Side-chain edits in a nanobody modelled against an Endozoicomonas HPt domain-containing protein

The starting design was a 117-residue nanobody (VHH) that sat against a largely helical surface of its target, an HPt domain-containing protein from Endozoicomonas. All structures and binding outcomes described here were computed predictions, not measurements.

Target sequence: MLDLTNLQQITDGNRAMLNSLLSEFVRTTDSDLKDLANAVSSQQKDLITRLSHRIKGAASIVGASELAELTGELETKGKQAHPDDSSELLNKIIDCYNDVSKEIDLYK

Starting nanobody: QVQLQESGGGLVQPGGSLRLSCAASGSILDIYIMGWYRQAPGKQRELVAAIDSAGSTFYADSVKGRFTISRDNAKNTVYLQMNSLKPEDTAVYYCTAIRVDTFPLYWGQGTQVTVSS

Modelled complex:
Amino acid sequence: MLDLTNLQQITDGNRAMLNSLLSEFVRTTDSDLKDLANAVSSQQKDLITRLSHRIKGAASIVGASELAELTGELETKGKQAHPDDSSELLNKIIDCYNDVSKEIDLYK
Amino acid sequence: QVQLQESGGGLVQPGGSLRLSCAASGSILDIYIMGWYRQAPGKQRELVAAIDSAGSTFYADSVKGRFTISRDNAKNTVYLQMNSLKPEDTAVYYCTAIRVDTFPLYWGQGTQVTVSS
């Protein structure tokens, strides 16, 4: 689920630094997902694109590849003139993130 | 799109001190961690010290008690105070930055530190 290889290389195996990065990922992504949900319900396409890109980048750093793929898909939809129903993709993103967040809690 | 500029390297005798500085510019929003890595000839690059945006510090065991990392948020600058320097500390020191929303680390061009008797 999580592939921590990248973070372990970045932190040179320093566990406290790794935990600091994982905690920041959870803190910022909790906030970004709340904002993304509001942007989806308000059909704010520019904000959907920007927030999806931001979450995708963070997910890539921590090795949450499915989350990065799903948020990348939502980023693409945010650029379309007539985006399809984004609510189902958002629900998949939230479910995936919840699994990632639980895995982070167990690791720390 | 983060640019990192190191300064403060040089030649010093064992037991001496140096202070490294690194200023960040460009897309500096969301920088979470700033830090220092070093690479000696023929060796892999290793973490020296890092500091997160909350002020928590992380050190390699080999430098604990001798090196101190700090940051000046107003100047987007991180400092590494290096005391009690040893020949084993000889390396190129690289400033690094991590933004949570981008992949991966940003790196400076490095500054040489040489500790020689």

Numbering runs sequentially along each chain rather than by an antibody scheme, and residues belong to the binder unless marked as the target's.

Ile33 of CDR1, Ala50 and Phe58 of CDR2, and Ile98 of CDR3 gathered around a hydrophobic patch formed by target Met17 and Leu21. Tyr32 and Asp52 hydrogen-bonded to target Ser20, and Asp30 formed a salt bridge with target Arg54. CDR3 also reached target Ile10, Glu24, Arg54, Ser60 and Ile61, while framework Tyr37 and Leu47 met target Ile10 and Asp12, respectively. Each candidate was made from and compared with the template, meaning the best design up to that point.

1. F58S, V100K and L105Y were combined. Phe58 had rested on target Ala16, Met17 and Ser20, Val100 on target Glu24, and Leu105 on target Ile10. When these edits were applied, contact with the target was predicted to weaken greatly. No reliable pose emerged. Replacing nonpolar side chains with more polar ones may have cost packing, but no single edit could be blamed.

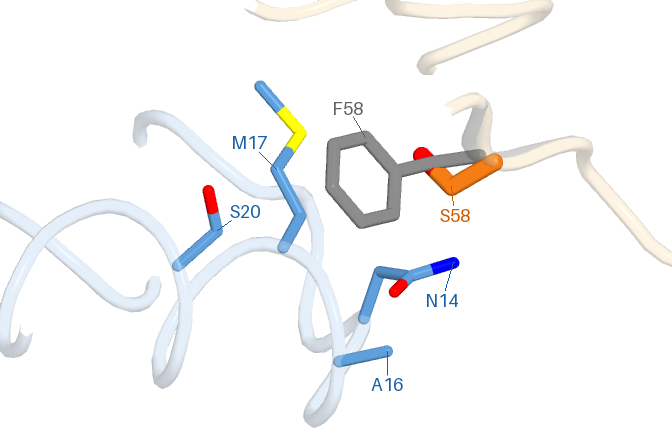
F58S is overlaid on the earlier pose near target Ala16, Met17 and Ser20, with the old side chain gray, the new one orange and target residues blue. These views use one predicted model apiece and draw its polar contacts as dashes; some don't hold up in repeat predictions, and the text doesn't count them.

2. F58V alone replaced the ring lying against target Ala16, Met17 and Ser20. According to the structural model, the edit sharply decreased binding. The nanobody could not be placed with confidence. Valine is hydrophobic but was probably too short to cover the same stretch of helix.

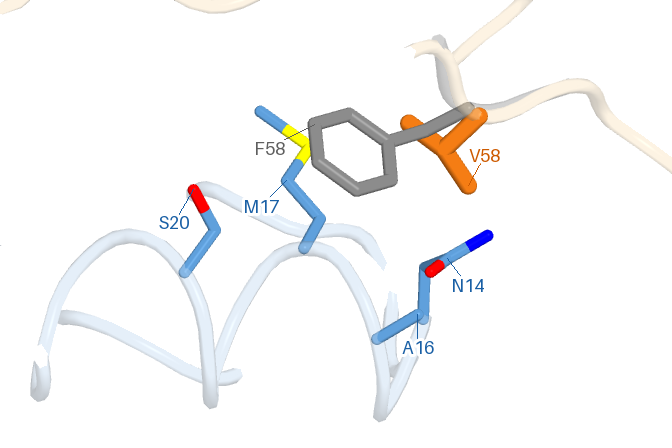
F58V is overlaid on the earlier pose beside target Asn14, Ala16, Met17 and Ser20.

3. D52S changed the CDR2 aspartate that hydrogen-bonded to target Ser20. Much weaker binding was computed for this edit. The pose became uncertain, perhaps because serine's shorter, neutral side chain could not substitute for the carboxylate as an acceptor.

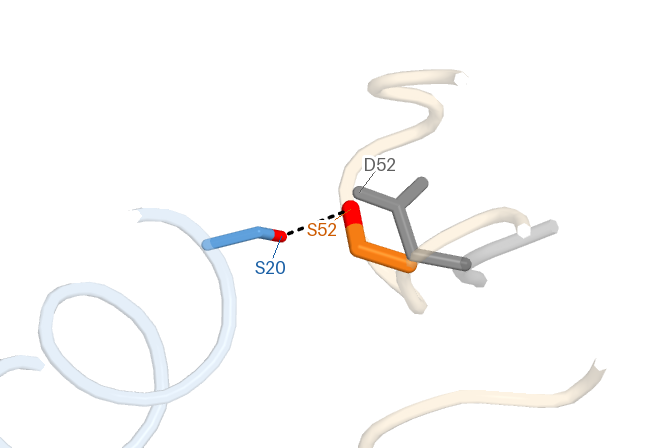
D52S is shown with target Ser20.

4. L105Q put an amide in place of the CDR3 leucine touching target Ile10. The edit was likely an improvement, and the candidate became the template. Gln105 only grazed target Ile10, and Ile33 left target Met17, but Val100 gained target Thr28 and Thr102 gained target Arg54 and Gly57. The benefit may have come from CDR3 settling differently.

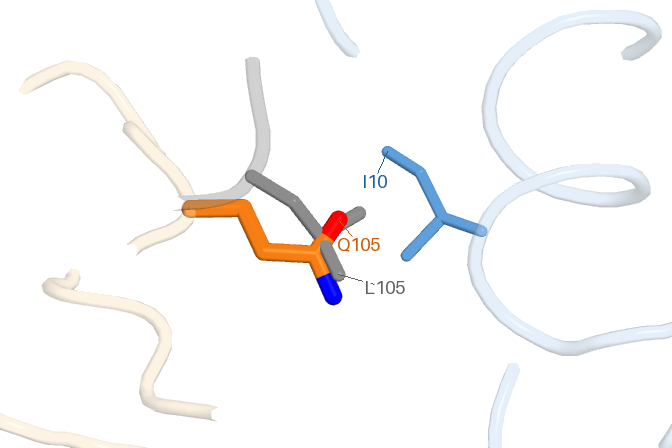
L105Q is shown with target Ile10.

5. Y32F removed the hydroxyl from Tyr32, which had hydrogen-bonded to the backbone and side chain of target Ser20 and leaned on target Leu21 and Glu24. Once the edit was introduced, the predicted interaction strengthened, and Y32F was carried forward. Phe32 lay against the same residues without hydrogen bonding, while Ile33 lost target Leu21. The hydroxyl's bonds may not have repaid the cost of removing it from water.

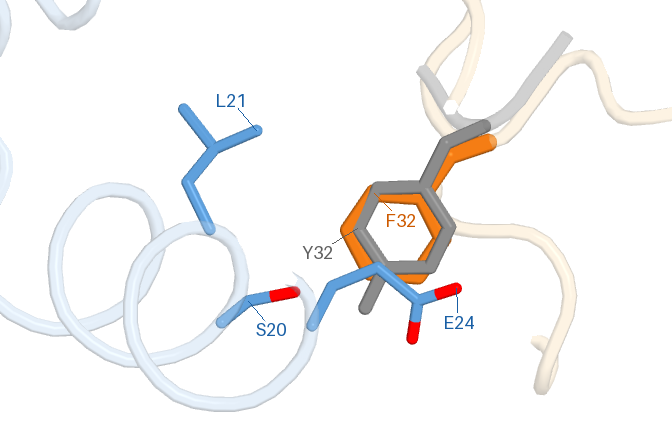
Y32F is shown against target Ser20, Leu21 and Glu24.

6. F32Y, D101Y and F103L came together. Phe32 had touched target Ser20, Leu21 and Glu24; Asp101 had formed a salt bridge with target Arg54; and Phe103 had contacted target Leu21, Glu24, Phe25, Ala58 and Ile61. With these edits applied, binding was expected to stay about the same, so the template was kept. Tyr32 recovered its hydrogen bonds, Tyr101 lay along target Thr28, Asp32 and Arg54, and Leu103 retained only target Ile61. Gains and losses may have cancelled.

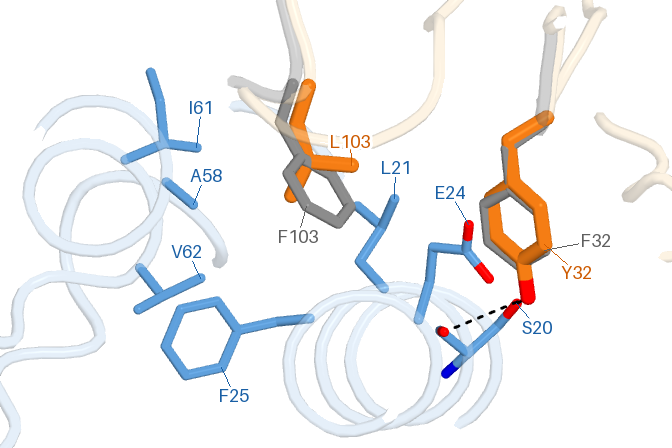
F103L and F32Y are shown among target Ser20, Leu21, Glu24, Phe25, Ala58 and Ile61.

7. F32L exchanged the ring on target Ser20, Leu21 and Glu24 for a branched aliphatic chain. The model indicated that this greatly decreased binding. It found no dependable pose, suggesting that the site called for a broad aromatic face as well as hydrophobicity.

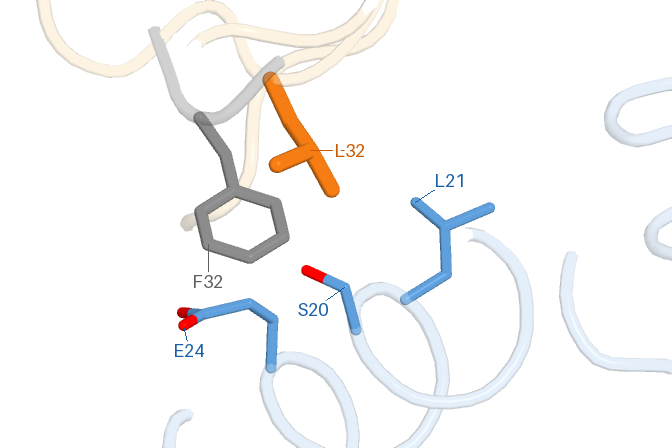
F32L is shown beside target Ser20, Leu21 and Glu24.

8. D52A removed the carboxylate bonded to target Ser20. The computed result was far weaker binding. As with serine, no well-defined complex was obtained, which pointed to a role for aspartate in holding CDR2 against the helix.

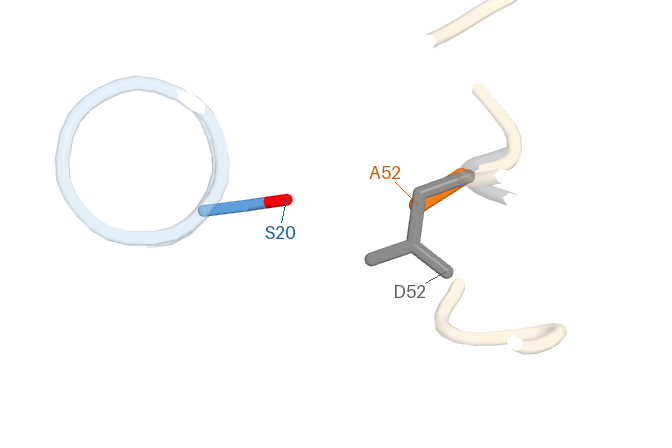
D52A is overlaid on the earlier pose next to target Ser20.

9. T102F enlarged the CDR3 residue resting on target Arg54 and Gly57. The edit was likely a setback. Phe102 merely brushed target Gly57, Ala58 and Ile61, and Phe103 lost target Ala58, although Ile33 regained target Met17 and Leu21. The ring probably could not sit as close to the helix as threonine had.

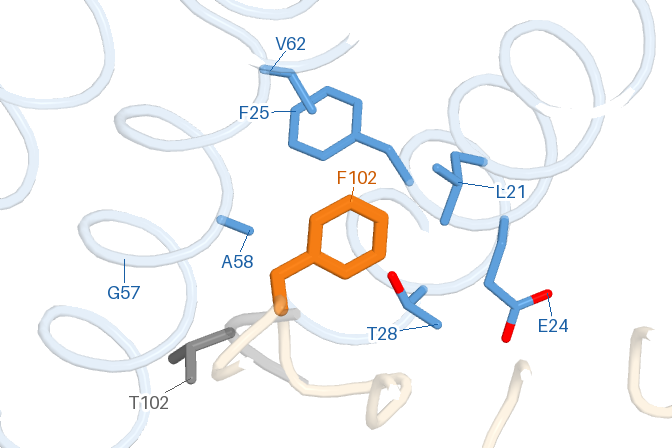
T102F is shown with target Leu21, Phe25, Thr28, Gly57 and Ala58.

10. I98L moved the branch point of a side chain touching target Leu21. Once it was introduced, the modelled interaction weakened markedly. Leu98 kept that contact, and Asp30 and Ile33 gained others, but Val100 lost target Glu24 and Thr28, and Thr102 lost target Arg54. Isoleucine's shape may have helped to position the rest of CDR3.

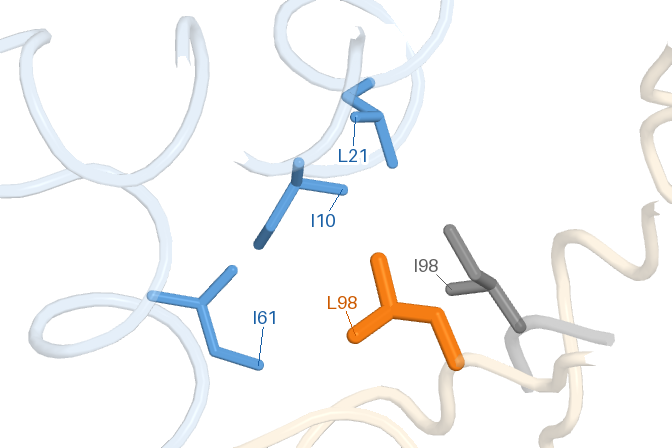
I98L is shown among target Ile10, Leu21 and Ile61.

11. D101Y, now alone, replaced the aspartate paired with target Arg54. When it was applied, contact with the target was predicted to strengthen greatly, and this candidate became the template. Tyr101 lay against target Thr28 and Arg54 and hydrogen-bonded to the arginine. Ile33 regained target Met17 and Leu21, and Phe103 reached target Leu7, while Ile98, Val100 and Thr102 gave up some contact. Tyrosine probably buried more surface than aspartate while preserving a polar link.

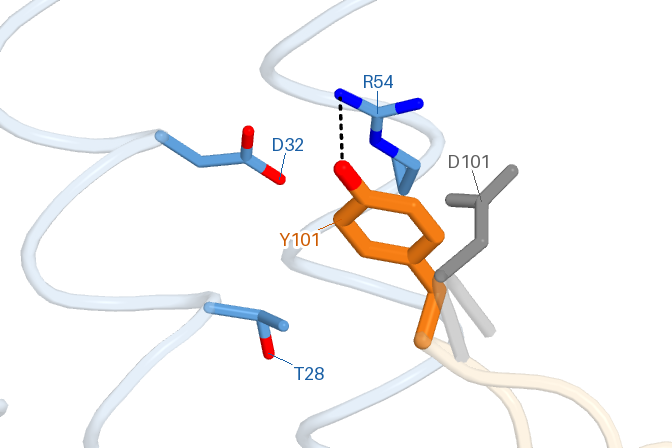
D101Y is shown with target Thr28, Asp32 and Arg54.

12. I98W placed an indole where isoleucine now only skimmed target Ile10 and Met17. According to the model, the edit strongly decreased binding. Trp98 made fuller contact with those residues, but Tyr101 lost its hydrogen bond to target Arg54 and Phe103 left target Leu7. Local packing apparently came at the expense of the loop's fit.

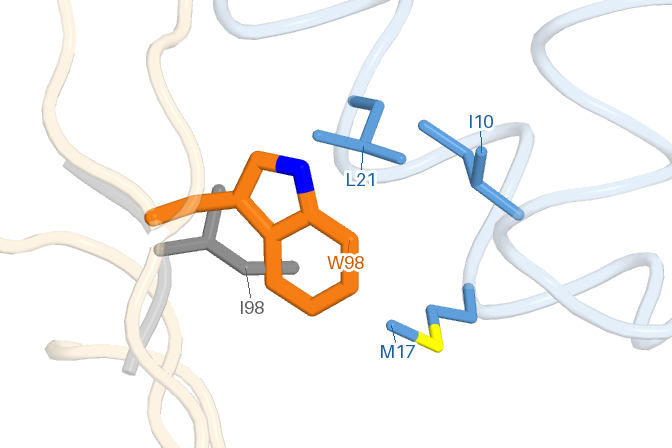
I98W is shown against target Ile10, Met17 and Leu21.

13. F103L alone replaced the ring that now sat among target Leu7, Leu21, Glu24 and Phe25. Much weaker binding was computed. Leu103 touched target Ile61 instead, and Thr102 lost target Gly57. In this version of the loop, leucine seemed unable to fill the space the ring had occupied.

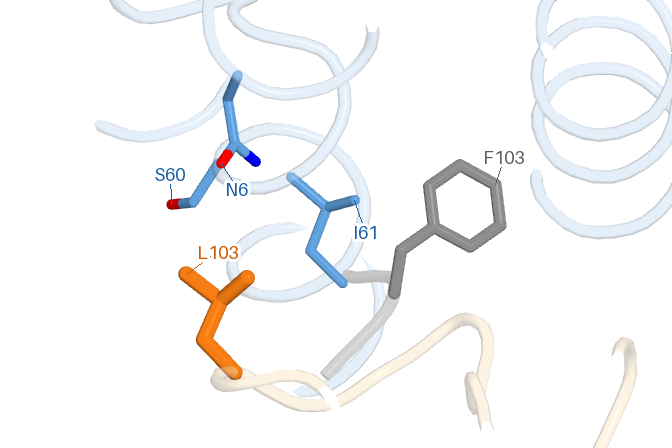
F103L is shown near target Asn6, Ser60 and Ile61, with the old binder overlaid on the new pose.

14. F32R, I33S and Y101D were combined. Phe32 had covered target Ser20, Leu21 and Glu24; Ile33, target Met17 and Leu21; and Tyr101, target Thr28 and Arg54. The combination was likely a major setback. It yielded no trustworthy pose. Polar residues facing the hydrophobic patch and the reversal of D101Y could each have contributed.

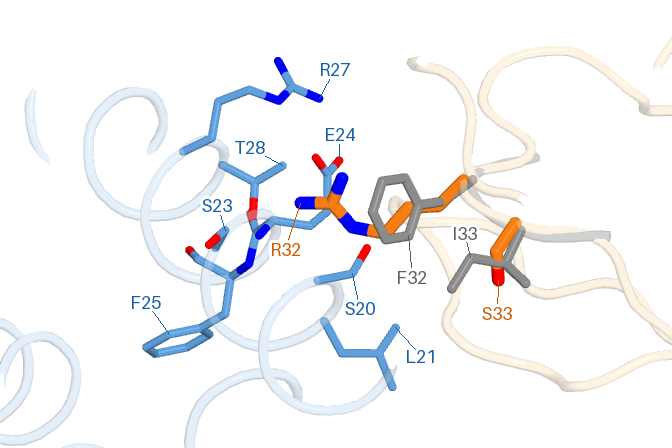
F32R and I33S are overlaid on the earlier pose near target Ser20, Leu21, Glu24 and Arg27.

15. F32V, T102N and F103Y were made together. Phe32 had touched target Ser20, Leu21 and Glu24; Thr102, target Gly57; and Phe103, target Leu7, Leu21, Glu24 and Phe25. Once the edits were introduced, the predicted interaction weakened severely. Val32 no longer reached target Ser20, Asn102 made only glancing contact, and Tyr103 met target Leu7, Leu21 and Ile61, hydrogen-bonding to the backbone of target Leu21. Tyr37 and Leu47 lost their hydrogen bonds to target Ile10 and Asp12, suggesting that the combination had shifted the framework too.

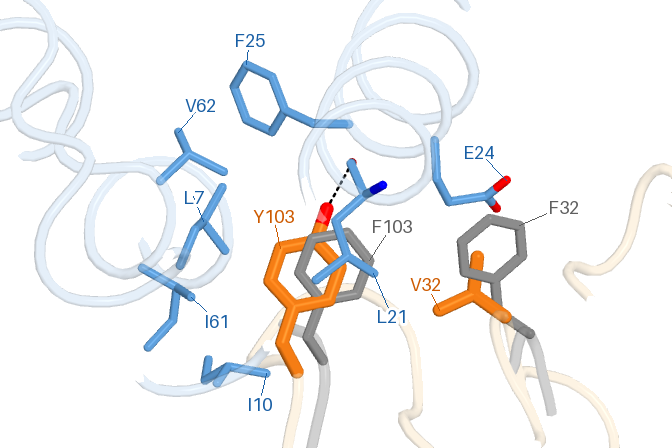
F103Y and F32V are shown among target Leu7, Leu21, Glu24, Phe25 and Ile61.

16. F58Y, I98L and Y101L altered the ring on target Ala16, Met17 and Ser20, the isoleucine skimming target Ile10 and Met17, and the tyrosine on target Thr28 and Arg54. With these applied, binding was expected to weaken greatly. The model settled on no clear pose. I98L had already been unfavorable alone, so the effects of the other edits remained unresolved.

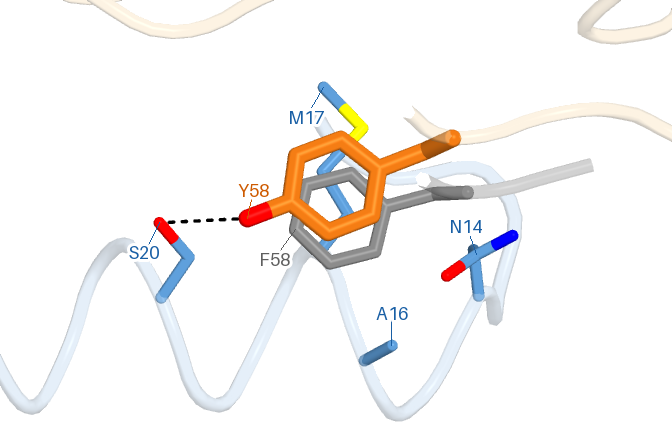
F58Y is shown beside target Asn14, Ala16, Met17 and Ser20.

17. V100S, F103L and P104Q all lay in CDR3. Val100 had touched target Glu24, Phe103 had sat among target Leu7, Leu21, Glu24 and Phe25, and Pro104 had lacked a consistent contact. According to the model, the edits increased binding, and all were carried forward. Ser100 hydrogen-bonded to target Glu24 and Arg27, Leu103 met target Phe25 and Ile61, and Gln104 grazed target Ile61. Ile98 regained target Leu21, Thr102 moved from target Gly57 to Arg54, and Tyr101 reached target Asp32 but lost its hydrogen bond. Since F103L alone had fared poorly, serine's polar contacts or a backbone freed from proline probably compensated for it.

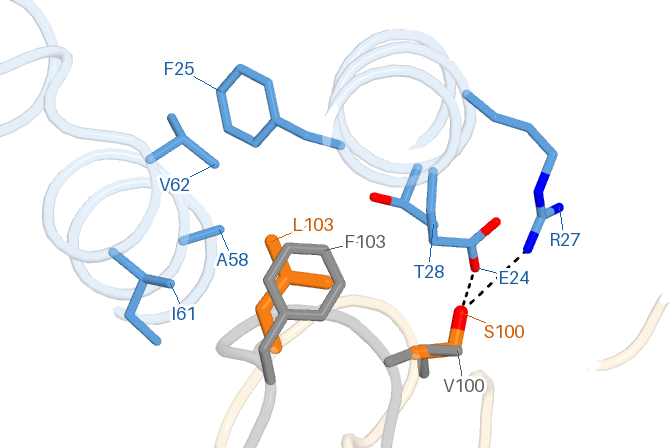
F103L and V100S are shown with target Glu24, Phe25, Arg27 and Ile61.

18. I33D introduced a carboxylate where isoleucine lay on target Met17 and Leu21. Far weaker binding was computed for this edit. Asp33 left the patch and only brushed target Arg54, consistent with the cost of burying a charge against nonpolar side chains.

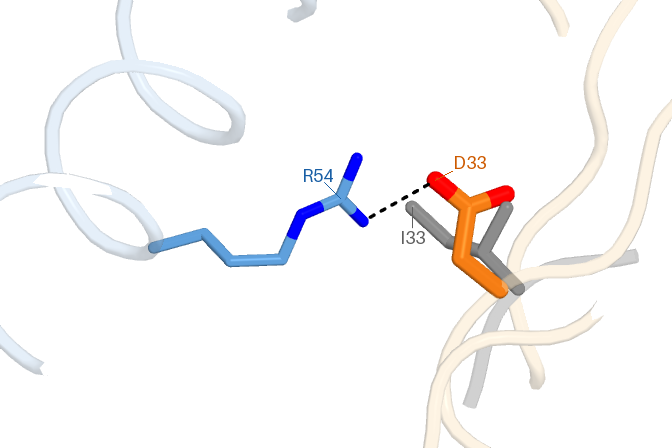
I33D is shown with target Arg54, with the old binder overlaid on the new pose.

Candidate 17 was the best design overall, carrying Y32F, V100S, D101Y, F103L, P104Q and L105Q. Its predicted binding was far better than that of the starting design, and its interface was modelled with confidence.

Final nanobody: QVQLQESGGGLVQPGGSLRLSCAASGSILDIFIMGWYRQAPGKQRELVAAIDSAGSTFYADSVKGRFTISRDNAKNTVYLQMNSLKPEDTAVYYCTAIRSYTLQQYWGQGTQVTVSS

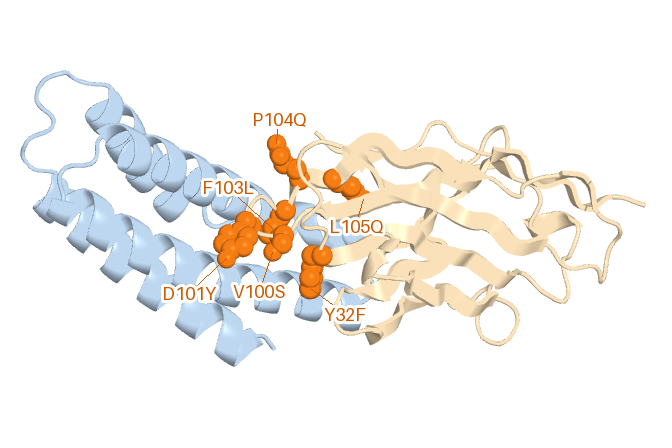
The final complex is shown with the target pale blue, the binder pale orange and the side chains that differ from the start as orange spheres.

The predictions favored a binder that covered target Met17 and Leu21 and their helix with closely fitted nonpolar side chains: phenylalanine at positions 32 and 58, and isoleucine at 33 and 98. They favored aspartate at 52 as the partner of target Ser20. Framework Tyr37 and the Leu47 backbone supplied further hydrogen bonds, although neither position was edited.

In CDR3, the model preferred tyrosine at 101 against target Thr28 and Arg54, threonine over phenylalanine at 102, and glutamine over leucine at 105. Serine at 100, facing target Glu24 and Arg27, was favored as a set with Leu103 and Gln104; without its partners, Leu103 was far inferior to phenylalanine. The predictions argued against removing the rings at 32 or 58, shortening Asp52, placing an acid at 33, or substituting leucine or tryptophan at 98, where even a preserved or added local contact came with losses elsewhere in the loop.